The target is a SAM domain-containing protein from Gnathostomata.

Target sequence: GTQSKETLRQNLLLWSVADVATYISAAGFPEQAVAFRTQEIDGKSLLLMQRSDVLTGLSIRLGPALKIYERHVKMLQRTHFLDEEDDL

Starting nanobody (VHH), numbered sequentially along the chain: QVQLVESGGGLVQPGGRLRLSCAASGFTSSIDVMQWYRQSPGTERELVAAIDIKNGDTDYGDSVKGRFTISRDNAKTTVYLEMNSLKPEDTATYYCSADKKNPEYWGRGTQVTVSS

Modelled complex:
Amino acid sequence: GTQSKETLRQNLLLWSVADVATYISAAGFPEQAVAFRTQEIDGKSLLLMQRSDVLTGLSIRLGPALKIYERHVKMLQRTHFLDEEDDL
Amino acid sequence: QVQLVESGGGLVQPGGRLRLSCAASGFTSSIDVMQWYRQSPGTERELVAAIDIKNGDTDYGDSVKGRFTISRDNAKTTVYLEMNSLKPEDTATYYCSADKKNPEYWGRGTQVTVSS
């Protein structure tokens, strides 16, 4: 479903490891969600991940890693930082 | 610093082939992934192909899968994009990028034009 910018940003900072893994699984990557859970990636960690952390840091295949980063991680980070007025 | 220099672009007829090269120089030992992106005027950059420098794993954009091949040399400082069965839709500036832990590096691009 659709959420407001403020609600989405707040939700990301409060996401647990399980919330992140559920999101990745629901996005079509259930096998790769295991890697996110194993590495204990919570919402804060997800917002701080660099491209290389996803592409090579989680021991997942490059194809799925690129899709997860480009379609989901990057979008979540962009939404969060575009809403951060004092972060600029 | 890492510097990336692309080469091999040019004008080619539909159905033709080209081979692009991207040479990395500087502090290259910690490069993890190298990629090719392309961009036509008025569009966003599009991922074309990527390769994990360490283990050789690859991925491709849907529009080029089966026609383009990314590869690396033995020294892992140069990557290639072999482009076969070229179409007018492949016309773009092709950019090389390299991911290190921090930061990401970009070349200046090389033009590929597919036209009869």
């Amino acid at each position: 479903g659709t959420q407001s910018k403020e609600t989405l940003r707040q939700n990301l900072l409060l996401w647990s490891v399980a919330d992140v893994a559920t999101y990745i699984s629901a996005a079509g990557f259930p096998e790769q969600a295991v890697a996110f859970r194993t590495q204990e990636i919570d919402g804060k960690s997800l917002l701080l991940m660099q491209r290389s952390d996803v592409l090579t840091g989680l021991s997942i295949r490059l194809g799925p890693a690129l899709k997860i980063y480009e379609r989901h991680v990057k979008m979540l980070q962009r939404t969060h930082f575009l809403d951060e007025e004092d972060d600029l | 610093q890492v510097q990336l220099v692309e080469s091999g672009g040019g004008l080619v007829q539909p159905g033709g082939r080209l081979r692009l090269s991207c040479a990395a120089s500087g502090f290259t030992s910690s490069i993890d992934v190298m990629q090719w992106y392309r961009q036509s005027p008025g569009t966003e950059r599009e991922l074309v192909a990527a390769i994990d420098i360490k283990n050789g794993d690859t991925d491709y954009g849907d529009s080029v899968k089966g026609r383009f091949t990314i590869s690396r040399d033995n020294a892992k400082t140069t990557v290639y994009l072999e482009m076969n069965s070229l179409k007018p839709e492949d016309t773009a500036t092709y950019y090389c990028s390299a991911d290190k832990k921090n930061p990401e590096y970009w070349g200046r691009g090389t033009q590929v034009t597919v036209s009869s």

All structures and binding effects described here are computed predictions, not measurements.

Trial 1 is D32H+D52F, after which the binder is predicted to bind the target much less tightly than the starting sequence, which remains the working design. Binder Asp32, in CDR1, grazes target Ser52 and Thr56, while Asp52, in CDR2, grazes target Thr56 and Leu62. The variant cannot be placed reliably on the target. The new rings may crowd this edge, but neither edit can be blamed alone.

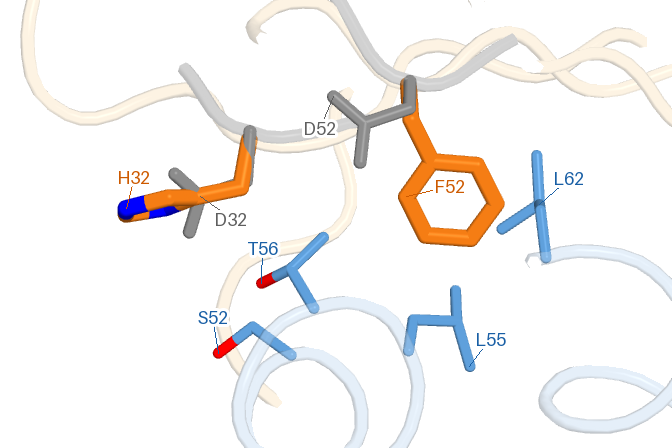
D32H+D52F is laid onto the earlier pose near target Ser52, Leu55, Thr56 and Leu62, with old side chains gray, new ones orange and target residues blue. Here and below, any dashes link polar atoms that lie close in one sampled model; some don't hold up in repeat predictions, and the text doesn't count them.

In trial 2, the D99R variant shows far poorer predicted binding. Binder Asp99, in CDR3, lies against target Arg51 and forms a salt bridge with it. Arginine removes that pairing and would put two positive charges together, a likely reason why no dependable complex emerges. Asp99 stays.

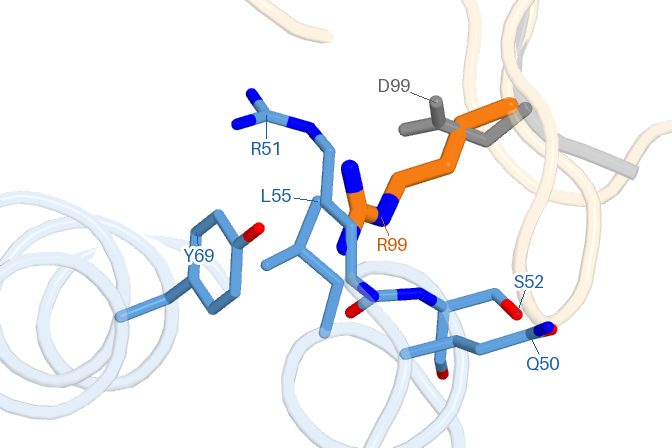
D99R is laid onto the earlier pose near target Gln50, Arg51, Ser52 and Leu55.

In trial 3, the D59V+K101R variant is predicted to bind much worse and is dropped. Binder Asp59, in CDR2, rests on target Gly63 and Leu66 and makes a salt bridge to Lys67, whereas binder Lys101, in CDR3, only brushes target Gln50 and Ser52. Valine cannot keep the bridge, but with an uncertain pose and a second edit, the cause stays open.

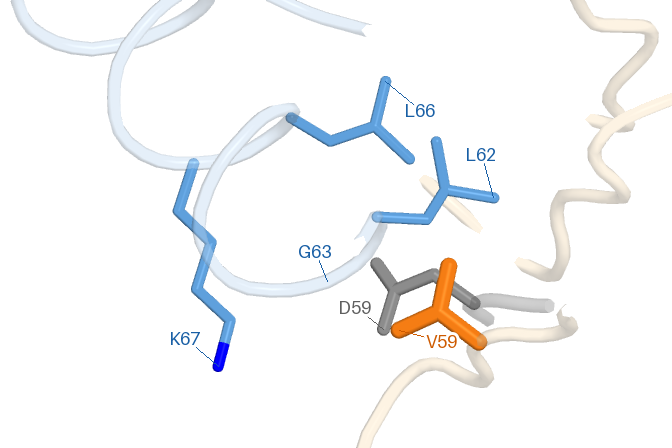
D59V is shown with target Leu62, Gly63, Leu66 and Lys67.

In trial 4, the D99Y+N102H variant is severely impaired in modelled binding and is set aside. Both edits fall in CDR3, where Asp99 pairs with target Arg51 and Asn102 leans on target Gln50. The new contacts cannot be read with confidence. A bulky, neutral tyrosine gives up the charge pair, which plausibly accounts for part of the loss.

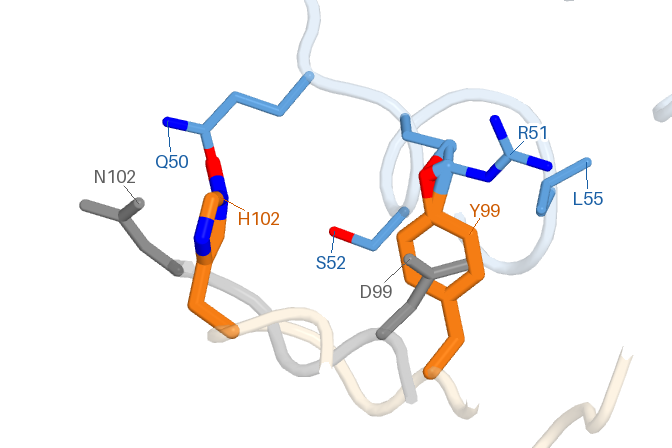
D99Y+N102H is shown with target Gln50, Arg51, Ser52 and Leu55.

Trial 5, D32E+T58A, is classed by prediction as affinity-reducing and is not kept. Binder Asp32 has only marginal contact with target Ser52 and Thr56, as does binder Thr58, in CDR2, with target Leu62. One edit lengthens an acid and the other removes a hydroxyl and a branch. Such light contacts do not explain why the variant lacks a reliable pose.

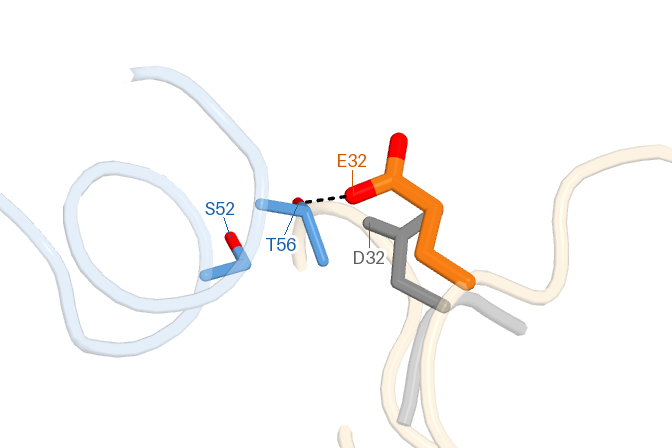
D32E is shown with target Ser52 and Thr56.

Following D57E+D59S in trial 6, the binder is expected to bind less tightly, so both aspartates stay. Binder Asp57, in CDR2, forms a salt bridge with target Arg61, sits against Leu62 and hydrogen bonds to that leucine's backbone. Glutamate keeps the charge but may be too long for this arrangement, and serine at 59 cannot form the salt bridge to target Lys67. The variant's placement is too doubtful to confirm either idea.

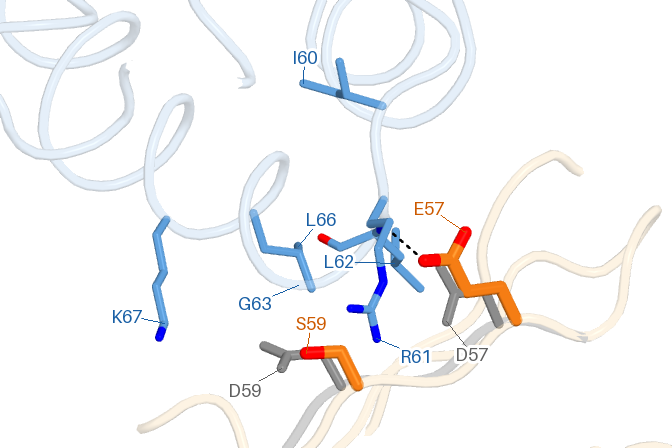
D57E+D59S is shown with target Arg61, Leu62, Gly63, Leu66 and Lys67.

In trial 7, the T58S variant shows poorer predicted binding. Binder Thr58 only skims target Leu62, and serine keeps its hydroxyl, yet the complex is no longer well defined. The contacts offer little explanation, although threonine's branched side chain may help hold the local backbone in shape. Thr58 is retained.

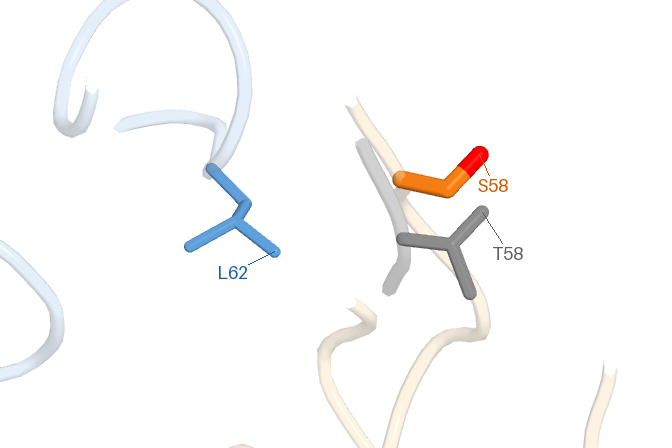
T58S is shown with target Leu62.

In trial 8, the D57S+T58I variant is predicted to bind far worse and is discarded. Serine lacks the charge with which binder Asp57 meets target Arg61, while isoleucine keeps the branching of Thr58 but loses its hydroxyl near target Leu62. No trustworthy pose results. The missing salt bridge is a reasonable suspect, though position 58 is sensitive on its own.

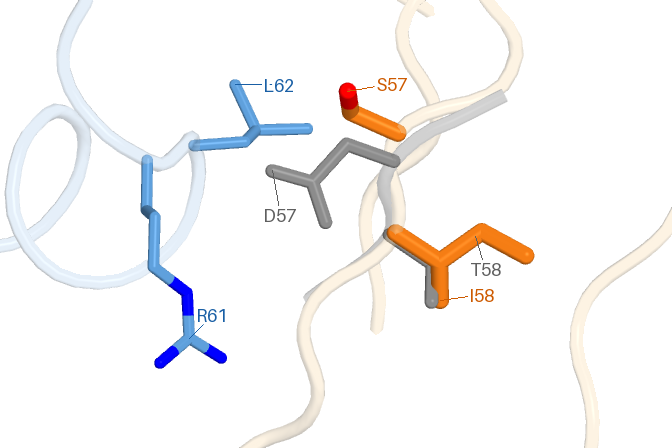
D57S+T58I is shown with target Arg61 and Leu62.

In trial 9, the V33Q+A50Y variant is greatly impaired in computed binding and is not carried forward. Binder Val33, in CDR1, sits against target Leu55, and binder Ala50, in CDR2, lightly meets target Leu62 and Leu66. This leucine surface probably suits compact nonpolar side chains better than a polar glutamine and a large tyrosine, though the variant's own contacts are uncertain.

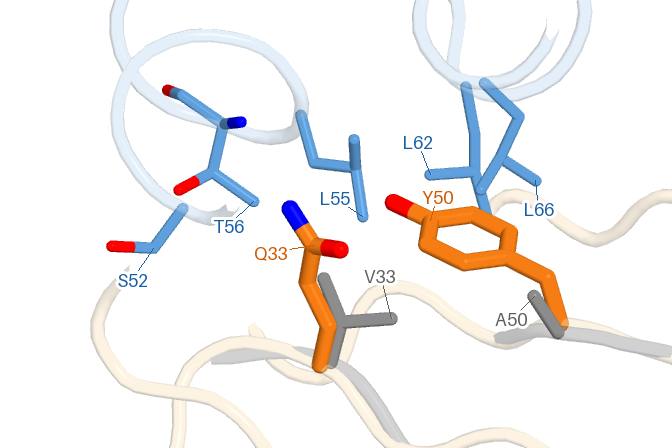
V33Q+A50Y is laid onto the earlier pose near target Leu55, Thr56, Leu62 and Leu66.

Trial 10, T58N+D99N, is predicted to be affinity-reducing, leaving the working design unchanged. Asparagine has nearly the shape of binder Asp99 but no charge to offer target Arg51, and the variant has no reliable placement. This fits a need for an acid at 99, although replacing binder Thr58 beside target Leu62 could also contribute.

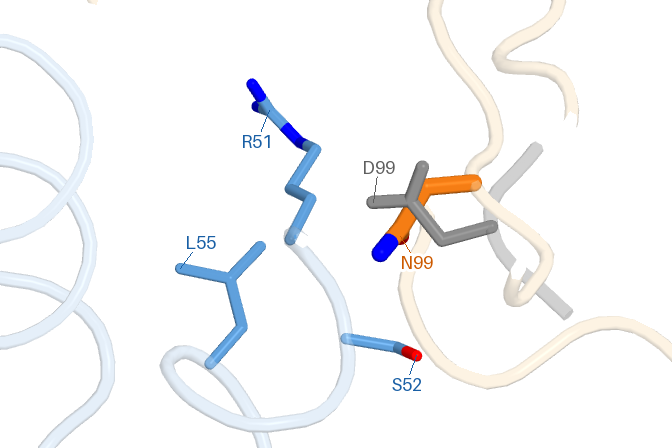
D99N is shown with target Arg51, Ser52 and Leu55.

Following D52Y+D59G in trial 11, the binder is expected to bind far less tightly, and neither edit is kept. Tyrosine puts a large ring where binder Asp52 just reaches target Thr56 and Leu62. Glycine removes the side chain that meets target Gly63, Leu66 and Lys67. Crowding, lost packing or both could underlie the poorly defined complex.

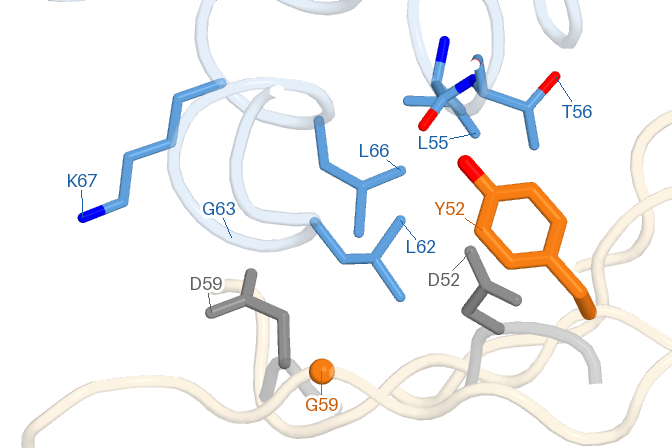
D52Y+D59G is shown with target Thr56, Leu62, Gly63, Leu66 and Lys67.

In trial 12, the A50G+D52E variant shows much poorer modelled binding and is dropped. Binder Ala50 and Asp52 both make glancing contact with target Leu62, and their replacements cannot be positioned with confidence. Glycine may loosen CDR2 and glutamate may be too long, but the contacts alone do not explain so large a loss.

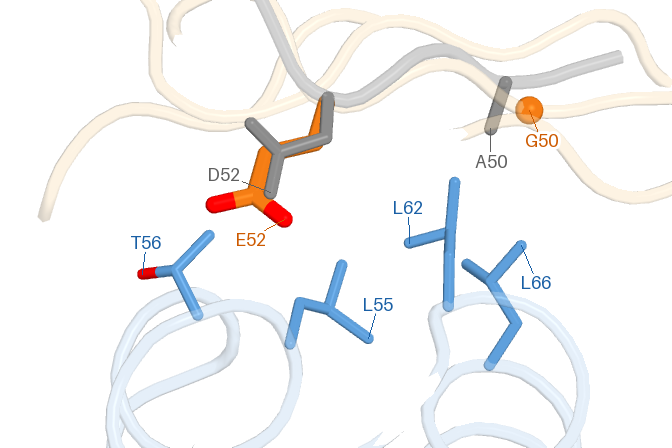
A50G+D52E is shown with target Leu55, Thr56, Leu62 and Leu66.

In trial 13, the E104M variant is predicted to bind the target better and becomes the working design. Binder Glu104, in CDR3, hardly reaches target Arg51 despite its opposite charge, whereas Met104 packs against it. A flexible, neutral chain lying along the arginine may be worth more than an acid that forms no bridge to it. Elsewhere, binder Asp32 settles against target Ser52. The gain comes despite losing the hydrogen bond from binder Tyr37 to target Glu70 and the salt bridge from binder Asp59 to target Lys67.

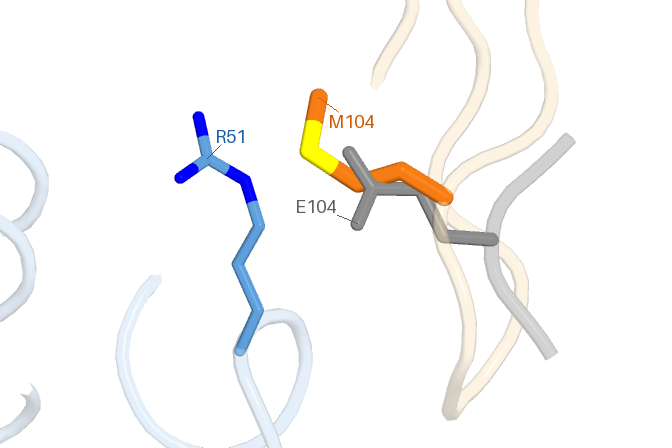
E104M is shown with target Arg51.

In trial 14, the Q35M+K101R variant is impaired in predicted binding and is set aside. Binder Gln35, in CDR1, hydrogen bonds to target Arg51, which methionine only brushes. In the working design, binder Lys101 now rests on target Gln50, makes a backbone hydrogen bond with Ser52 and forms a salt bridge with Asp53. Arg101 keeps only a faint contact with Ser52. Binder Val33 gains packing with target Leu62, while binder Asp59 loses it with target Leu66. The lost lysine contacts may matter most, but neither edit is tested alone.

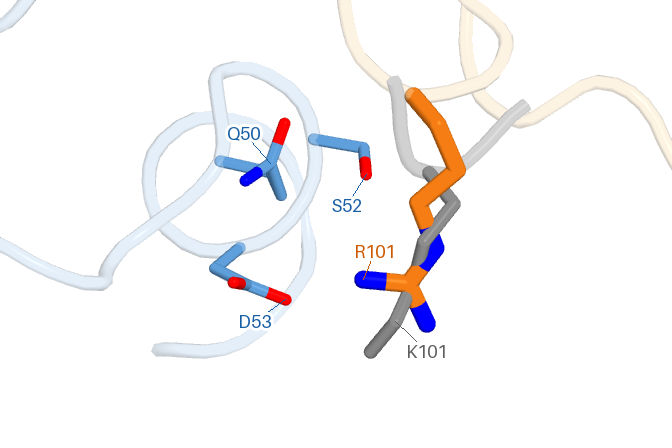
K101R is shown with target Gln50, Ser52 and Asp53.

Trial 15, D32L+D52N, is classed by prediction as affinity-enhancing, and both edits join the working design. Binder Asp32 packs against target Ser52 and hydrogen bonds to it, while Leu32 merely grazes Ser52 and Thr56. Binder Asn52 keeps the aspartate's light contact with target Thr56 and Leu62, and binder Val33 gains packing against Leu62. A closer fit on the leucine surface may be the benefit, since the edited residues' own contacts do not explain it.

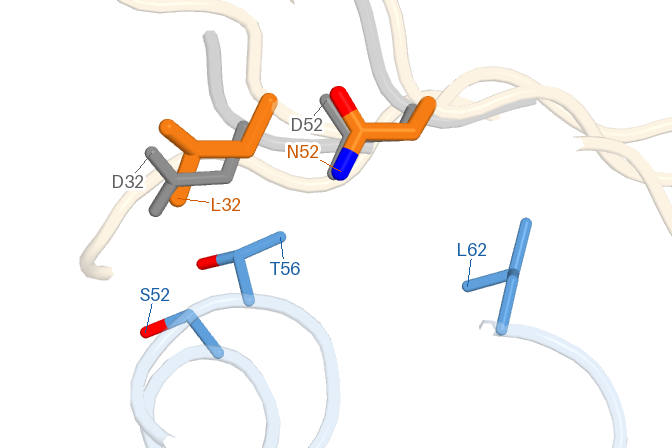
D32L+D52N is shown with target Ser52, Thr56 and Leu62.

Following Q35L+M104Q in trial 16, the binder is predicted to bind more tightly, and both edits are carried forward. Binder Leu35 trades the glutamine's hydrogen bond to target Arg51 for light contact with Arg51 and Leu66. Binder Gln104 lies against Arg51 as methionine does. Leucine may suit the neighboring nonpolar surface, but the gain cannot be assigned to either edit.

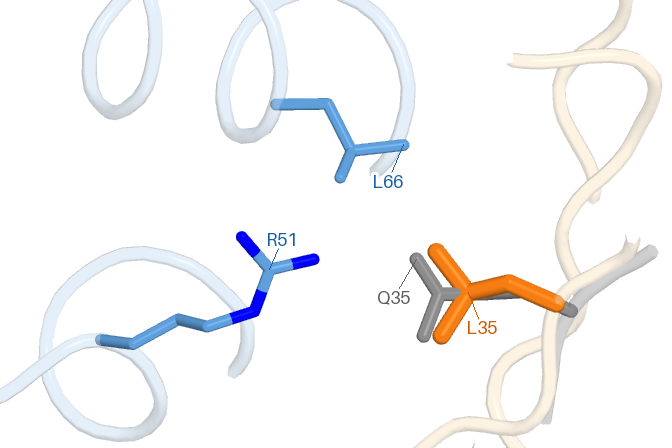
Q35L is shown with target Arg51 and Leu66.

The best design overall carries D32L+Q35L+D52N+E104Q relative to the start: QVQLVESGGGLVQPGGRLRLSCAASGFTSSILVMLWYRQSPGTERELVAAINIKNGDTDYGDSVKGRFTISRDNAKTTVYLEMNSLKPEDTATYYCSADKKNPQYWGRGTQVTVSS

It is predicted to bind far better than the starting nanobody, with moderate confidence in the modelled interface.

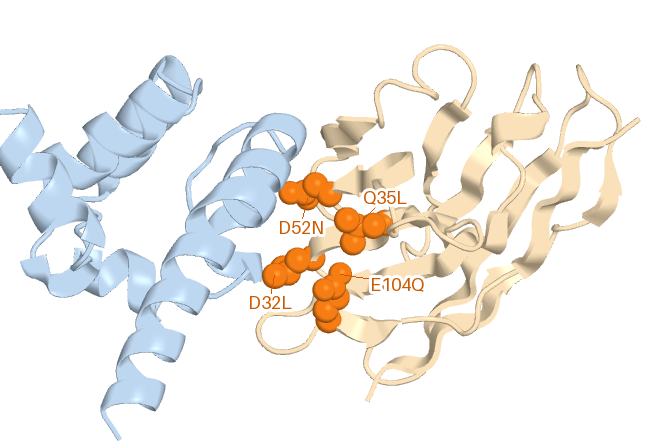
The final complex is shown with the target pale blue, the binder pale orange and the side chains that differ from the start as orange spheres.

The predictions favor a binder that pairs with the target's charges around a patch of leucines. Target Arg51 takes a salt bridge from binder Asp99, a hydrogen bond from framework Tyr37 and packing from a long, neutral side chain at 104, either methionine or glutamine. Binder Asp57 engages target Arg61 and Leu62, and binder Lys101 engages target Ser52 and Asp53. On the patch itself, compact binder Val33 covers target Leu55 and Leu62, while binder Asp59 rests on target Gly63 and Leu66. Leucines at binder positions 32 and 35 and asparagine at 52 are also favored, though each is seen only in a paired edit.

The clearest changes to avoid in the binder are reversing the charge at 99 and trimming Thr58 to serine. Paired edits also argue, less directly, against replacing Asp57, Asp59 or Lys101, neutralizing Asp99, enlarging residue 52, putting glutamine at 33, or putting glycine or tyrosine at 50. Not every polar contact needs preserving: predicted binding improves even as the bonds to target Lys67 and Glu70, and those from binder positions 32 and 35, are lost.